# Fitting a nanobody to a putative restriction endonuclease domain

A binder meeting a surface of strands, loops and short helices has a chemical problem to solve: it must cover greasy side chains without stranding the polar groups between them. The target here was a putative restriction endonuclease domain-containing protein from Chroococcales, and the binder was a 119-residue nanobody.

Target sequence: MCNNQTYEVFSSDLRVWIPEHKRGVYPDVMVITGDAIFNENRQDEIVNPCLIFEVLSPSTSSYDRGDKFLYYRSISYLKEYILVDQVNYFIEHYTKTENNQWLLQEYQDINDMIKLNSIDIDLKISDIYENISITK

Starting nanobody: QVKLQESGGGLVQPGESLTLSCAVSVRGGIIFSEGWYRQAPGKQREMVASIFLSGGTKYLDSVKGRFTVSRDNTKNTVKLQMNSLKPEDTAIYYCNAAVLRRFRAYHYWGQGTQVTVSS

Modelled complex:
Amino acid sequence: MCNNQTYEVFSSDLRVWIPEHKRGVYPDVMVITGDAIFNENRQDEIVNPCLIFEVLSPSTSSYDRGDKFLYYRSISYLKEYILVDQVNYFIEHYTKTENNQWLLQEYQDINDMIKLNSIDIDLKISDIYENISITK
Amino acid sequence: QVKLQESGGGLVQPGESLTLSCAVSVRGGIIFSEGWYRQAPGKQREMVASIFLSGGTKYLDSVKGRFTVSRDNTKNTVKLQMNSLKPEDTAIYYCNAAVLRRFRAYHYWGQGTQVTVSS
Repeated sequence: MCNNQTYEVFSSDLRVWIPEHKRGVYPDVMVITGDAIFNENRQDEIVNPCLIFEVLSPSTSSYDRGDKFLYYRSISYLKEYILVDQVNYFIEHYTKTENNQWLLQEYQDINDMIKLNSIDIDLKISDIYENISITK
Repeated sequence: QVKLQESGGGLVQPGESLTLSCAVSVRGGIIFSEGWYRQAPGKQREMVASIFLSGGTKYLDSVKGRFTVSRDNTKNTVKLQMNSLKPEDTAIYYCNAAVLRRFRAYHYWGQGTQVTVSS
């Protein structure tokens, strides 16, 4: 478990390089604990996200749950992967365990709290969805 | 909207103290961190001190032990106590907040407040 209480938060305009799969990706939100480690002296591409949020859309949800998550799991720094549905109140929270396993916790109640273990904070589901209209 | 308003800058002698204050107003979103950056003429903006939603703090090496960042959650203000000021601390100091809004992360900045330490 990551005990670092300091971090940097970035939006989708910062690229992540995934060496094992030779792919660059743009997470919707990423968090880095400690200092950012840049790929090959680039200032726009990093290799060490600790936590990634992806916002699901109908066109991307299969990829985000499938191959994209496979690529992300090769990043040794990555401890949490969070999928946020924008159509329903639904969050999938994957947390890496010490035994090379990933624990999935699902959240469907806007009154619930989700703990971001990597940075030791709790967020209300309702705050994540604030000012977002959900229609089924 | 997000509004950040700094106060407390000024002209001081070396060795003196100043307290900077930043009134933080956020309508919608989650503040992940707040802090202070500074920019001297001809130099890049640099992080001075940050305070995180986790409760953690981070400091530029050259100010450790002299500067203290804190947050008053009742007044929604972020303060920077600057002790033992040096001419090298002369800069415009900017309040910053990293905010998650509408599924995106943004950095918001105040207008800045001048701190001048006479040589």

All structures and outcomes below were computed, not measured, and real binding may differ. Residues are numbered sequentially along each chain, without an antibody scheme. Every change was made in the nanobody, and each variant was built on, and compared with, the best design so far.

## The three binding loops

The first variant combined Gly28Asn, Phe52Leu and Leu53Phe, and the predicted effect on binding was strongly detrimental. Gly28, in the CDR1 loop, had only grazed the target. In CDR2, Phe52 had rested on target Thr6 and Tyr7, while Leu53 met target Ile121 and hydrogen-bonded through its backbone to Tyr7. Moving the ring one position along may have spoiled both fits, but no reliable pose remained to inspect.

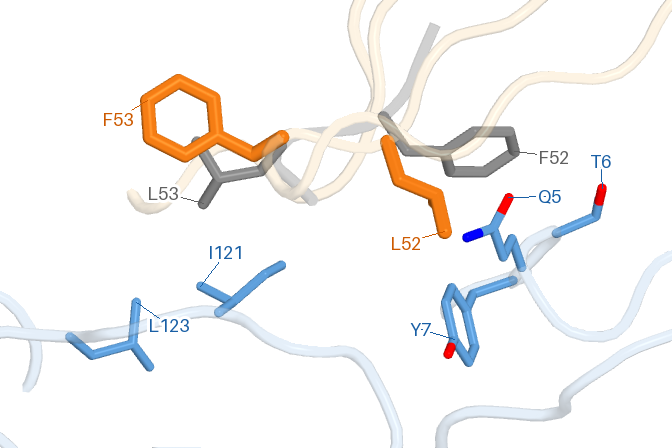
Phe52Leu and Leu53Phe near target Thr6, Tyr7 and Ile121, with old side chains gray, new ones orange and target residues blue. The close-ups each come from a single predicted structure, whose polar contacts are dashed; some don't hold up in repeat predictions, and the text doesn't count them.

I'd call Phe32Tyr with Gly56His and Phe103Leu a heavy loser for predicted binding. Phe32, in CDR1, had lain against target Tyr7, Val9 and Ile121. Phe103, in CDR3, had occupied a largely hydrophobic pocket of target Val55, Val84, Ile128, Tyr129 and Ile132, whereas Gly56 was peripheral. The variant could not be placed confidently, perhaps because an added hydroxyl and a smaller side chain disturbed two greasy contacts at once.

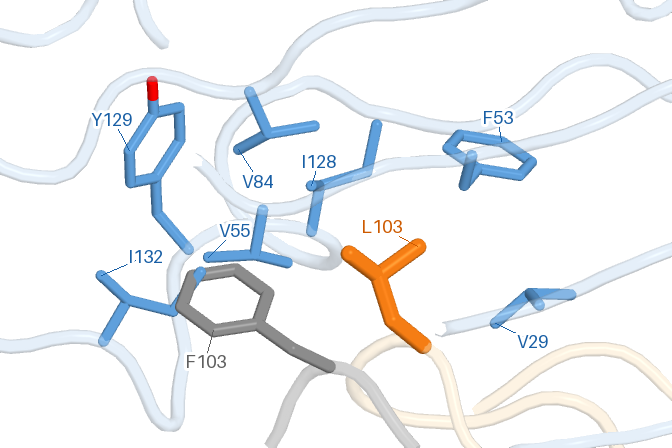
Phe103Leu among target Val55, Val84, Ile128 and Ile132.

With Gly29Ser, Ser54Gly and Phe103Tyr, the modelled grip loosened sharply. Gly29 had only brushed target Glu130, but Ser54 had hydrogen-bonded to the backbone of target Gln5, which a glycine side chain cannot do. Tyrosine also brought a polar group to the pocket. The pose became uncertain, leaving both explanations open.

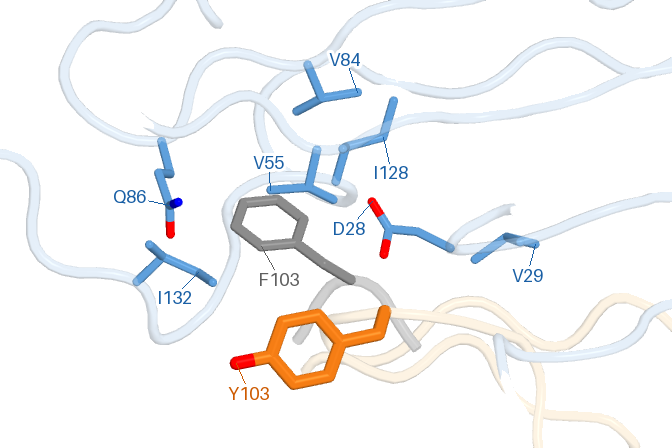
Phe103Tyr overlaid on the earlier pose, near target Val29, Val55 and Ile132.

The expected effect of Ile30Tyr, Phe52Met and Ser54Lys was also very detrimental. Ile30 had nestled against target Leu123, Asp127 and Ile128, where a large ring might fit poorly. Methionine removed the ring beside target Tyr7, and lysine replaced a short hydrogen-bonding group with a long charged one. No dependable complex emerged.

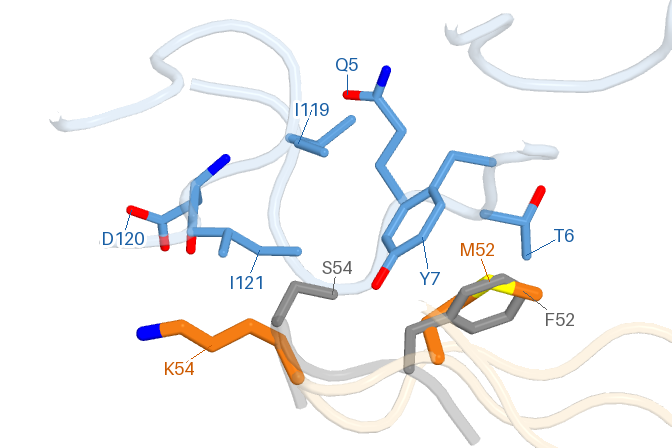
Ser54Lys and Phe52Met near target Gln5, Thr6 and Tyr7.

## Around target Tyr7 and the hydrophobic pocket

I'd count Phe32Thr, Phe52Ser and Leu53Trp as a major loss in predicted binding. Both binder rings touching target Tyr7 gave way to small polar groups. The bulky tryptophan, at the position facing target Ile121, apparently could not compensate, although the pose was too doubtful to show why.

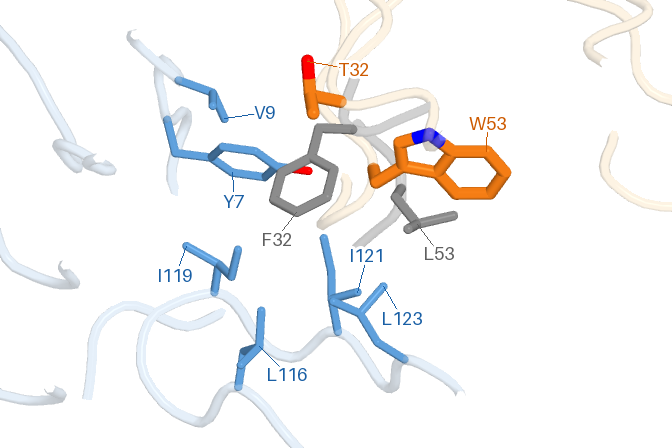
Phe32Thr and Leu53Trp near target Tyr7, Val9 and Ile121.

The computed grip of the Gly28Arg, Phe32Arg and Arg104Tyr variant loosened greatly. Position 32 now offered a charge to the nonpolar target Val9 and Ile121, while Arg104, which had hydrogen-bonded to target Ser12, was gone. Either could have hurt, and no trustworthy arrangement was found.

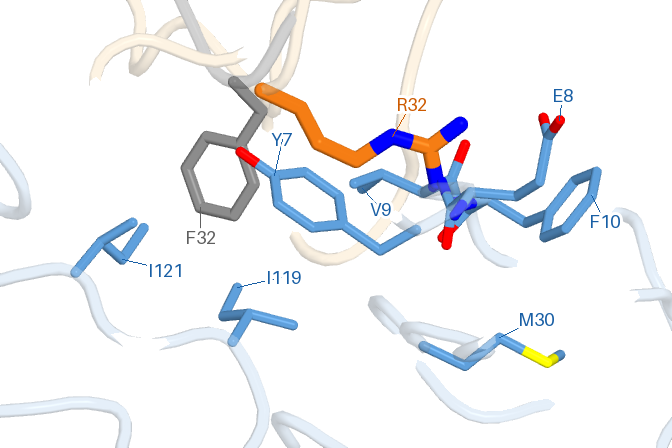
Phe32Arg superimposed on the earlier pose, beside target Tyr7, Val9 and Ile121.

Gly28Gln, Ser54Pro and Phe103Ala had a severely detrimental predicted effect. Proline removed the hydroxyl facing target Gln5 and restricted the loop backbone, and alanine's methyl group would leave the pocket mostly empty. Again the pose was unreliable, so the causes could not be separated. The starting nanobody remained the best design so far.

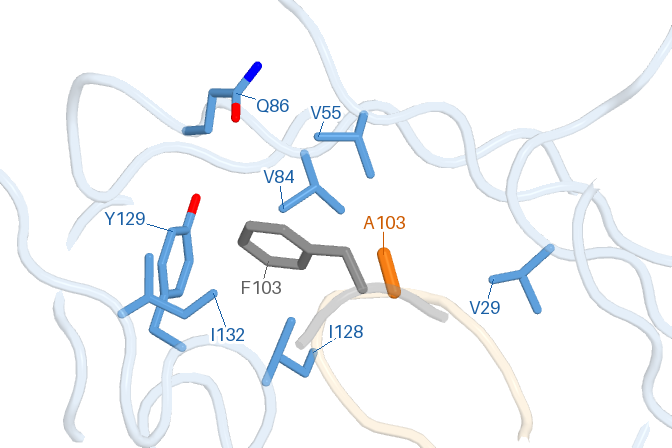
Phe103Ala laid onto the earlier pose, among target Val55, Val84 and Ile128.

## CDR2 and the target backbone

I'd call Ser54Asn a winner for predicted binding. Like serine, asparagine hydrogen-bonded to the backbone of target Gln5, but it also reached the backbone of target Ile119. Its longer amide side chain, able to donate and accept hydrogen bonds, probably suited the gap between these segments. Binder Phe32 lost contact with target Ile121, yet this single change came out ahead and was carried forward.

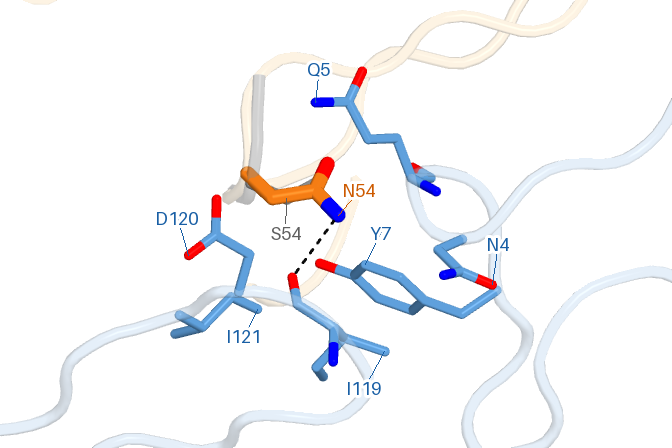
Ser54Asn near target Gln5 and Ile119.

With Gly28Pro, Asn54His and Leu100Phe, the modelled grip neither tightened nor loosened appreciably. His54 gave up the bond to target Gln5, kept the one to Ile119, added one to the Asp120 backbone and leaned on Tyr7. Phe100 retained leucine's contact with target Val29 and reached Leu123, while Pro28 stayed peripheral. Binder Ile30, however, traded its former partners for target Ile121. Gains and losses may have cancelled, and the changes were not kept.

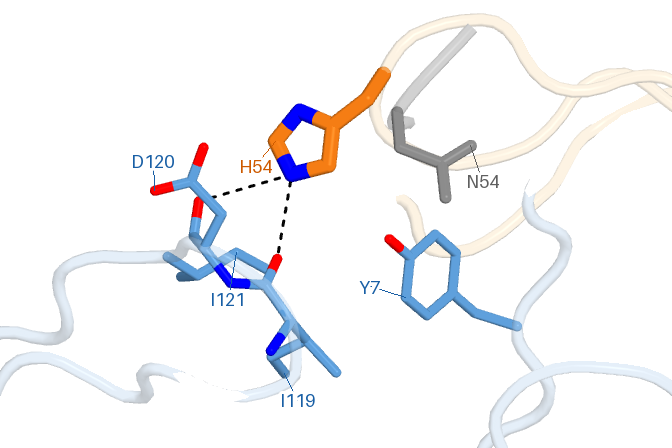
Asn54His near target Tyr7, Ile119 and Asp120, with the old binder laid onto the new pose.

## CDR3 and the neighboring loops

The effect of Phe32Tyr, Phe103Tyr and Ala105Gly on predicted binding was strongly detrimental. Tyr32 kept its backbone bond to target Tyr7, but its side-chain packing shrank to Val9. Tyr103 gained a backbone bond to target Asn131 while losing Val84 and Ile128. Ala105 had covered target Val9, Phe10 and Ser11, whereas glycine merely skimmed Ser11. The salt bridge from binder Lys58 to target Asp35 also disappeared. New contacts elsewhere seemingly could not replace so much nonpolar packing.

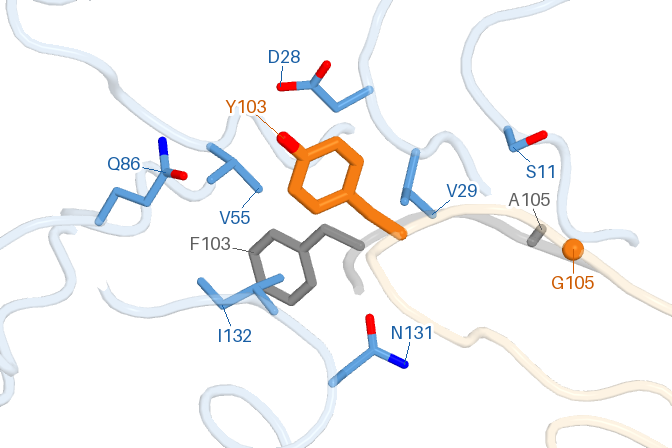
Phe103Tyr and Ala105Gly near target Ser11, Val55, Asn131 and Ile132.

I'd rate Leu53Asp, Leu100Thr and Arg102Trp a big loser for expected binding. Aspartate put a short, charged side chain beside target Ile121, and threonine offered target Val29 less hydrocarbon than leucine had. Arg102 had touched target Asn131 and Ile132 only lightly. The variant had no convincing pose, so blame remained unassigned.

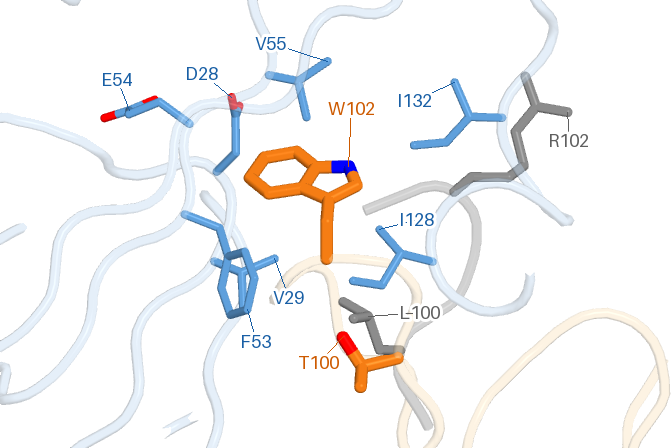
Arg102Trp and Leu100Thr overlaid on the earlier pose, near target Val29, Val55 and Ile132.

The predicted grip loosened drastically with Ile30Glu, Asn54Tyr and Phe103Trp. Glutamate may have been repelled by target Asp127, tyrosine replaced the amide bridging target Gln5 and Ile119, and tryptophan may have overfilled the pocket. No well-defined complex was available to test these readings.

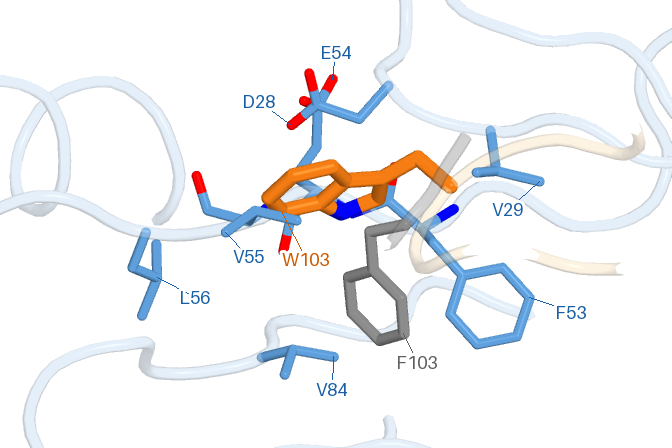
Phe103Trp placed on the earlier pose, near target Phe53, Val55 and Val84.

Ile30Ser, Phe103Leu and Arg104Pro were computed to be highly detrimental. Serine and leucine offered less nonpolar surface on either side of target Ile128, and proline could have distorted CDR3 near target Ser11. The binder's placement was again uncertain, and Ser54Asn alone remained the best design so far.

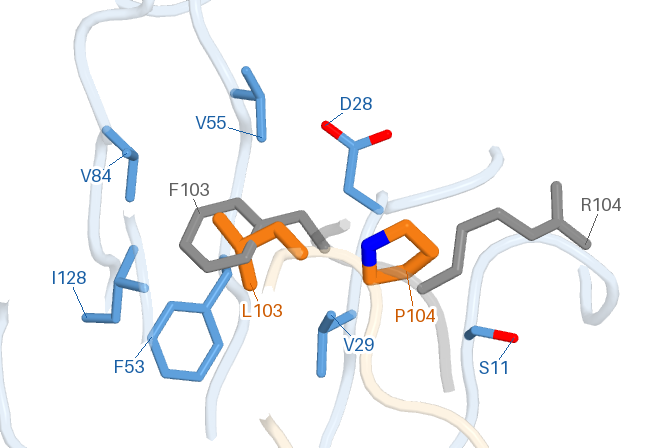
Phe103Leu and Arg104Pro near target Ser11, Val55 and Ile128.

## The strands at target Val9 and Ile121

I'd call Phe52Tyr, Leu53Lys and Ala98Leu a winner for modelled binding. Tyr52 preserved the ring contact with target Thr6 and Tyr7. Lys53 kept the backbone bond to Tyr7 and extended its packing from target Ile121 to Leu123, plausibly because lysine's hydrocarbon stem can cover a greasy surface while its charge stays in water. Leu98 reached target Val9, where alanine had made no lasting contact. All three were carried forward, with the credit undivided.

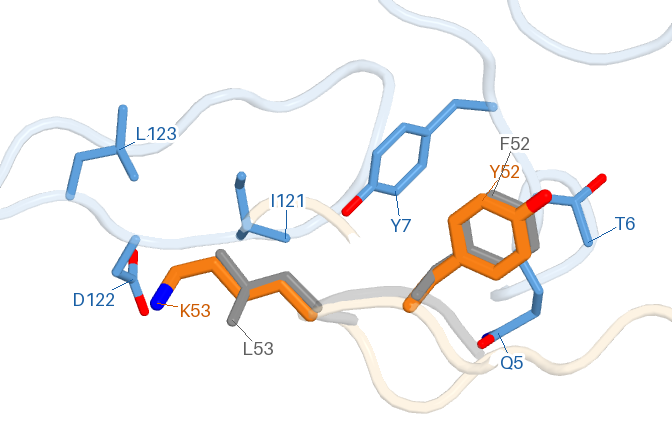
Leu53Lys and Phe52Tyr near target Thr6, Tyr7, Ile121 and Leu123.

Lys53Arg left the predicted grip essentially unchanged. Arginine retained the contacts with target Tyr7 and Ile121 but lost Leu123, while binder Asn54 gained a bond to the backbone of target Asn4. Either long, flexible side chain seemed acceptable, and lysine stayed.

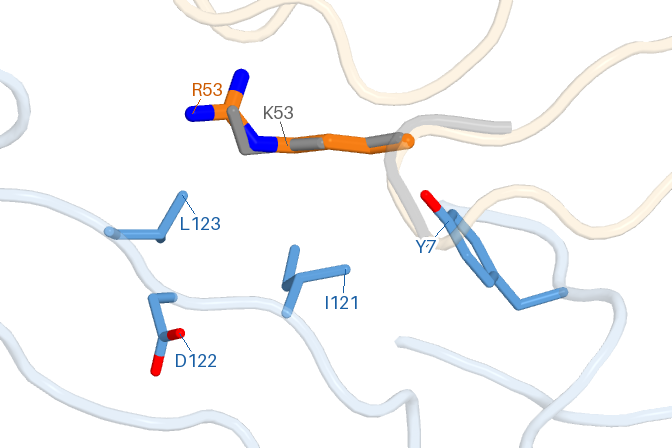
Lys53Arg beside target Tyr7, Ile121 and Leu123.

## Target Ser12 and Asn131

The expected effect of Gly28Asn, Arg101Ile and Arg104Lys was favorable. Lys104 hydrogen-bonded to target Ser12, which arginine had by then only grazed. Asn28 and Ile101, like their predecessors, hardly met the target, so direct contacts did not explain any contribution from them. The backbones of binder Leu100 and Arg102 gained bonds to target Asn131, Phe103 traded target Val84 for Val29, and Ile30 lost target Leu123. CDR3 may have settled more snugly, and all three changes were kept.

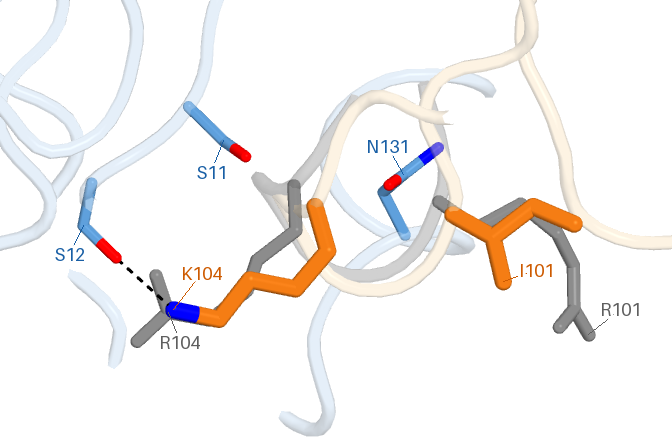
Arg104Lys and Arg101Ile near target Ser11, Ser12 and Asn131.

## The whole interface

The best design overall carried Gly28Asn, Phe52Tyr, Leu53Lys, Ser54Asn, Ala98Leu, Arg101Ile and Arg104Lys. It had a confidently modelled interface and far better predicted binding than the start.

Final nanobody: QVKLQESGGGLVQPGESLTLSCAVSVRNGIIFSEGWYRQAPGKQREMVASIYKNGGTKYLDSVKGRFTVSRDNTKNTVKLQMNSLKPEDTAIYYCNALVLIRFKAYHYWGQGTQVTVSS

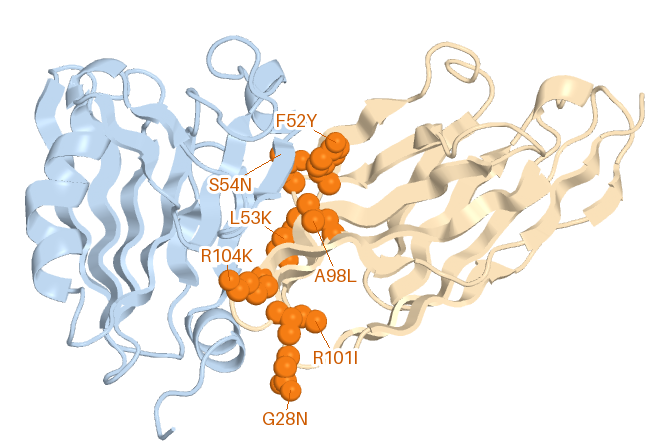
The final complex, with the target pale blue, the nanobody pale orange and side chains differing from the start as orange spheres.

The predictions favored two nonpolar anchors: binder Phe32 against target Tyr7, Val9 and Ile121, and Phe103 among target Val29, Phe53, Val55, Ile128 and Ile132. Binder Ile30, Leu98, Leu100 and Ala105 supplied supporting packing. In CDR2, they favored an aromatic ring at 52, a flexible side chain with a hydrocarbon stem at 53, and asparagine at 54 to bond with the target's Ile119 backbone, with histidine tolerated. Lys104 reached target Ser12, and binder backbone bonds to target Tyr7, Ser11 and Asn131 completed the fit.

The predictions argued against replacing either phenylalanine anchor, even with tyrosine, and against losing the ring at 52, putting a ring or an acid at 53, or making 30 polar. Those warnings all came from combined changes, so each is an inference. Only Ser54Asn improved predicted binding when tested alone.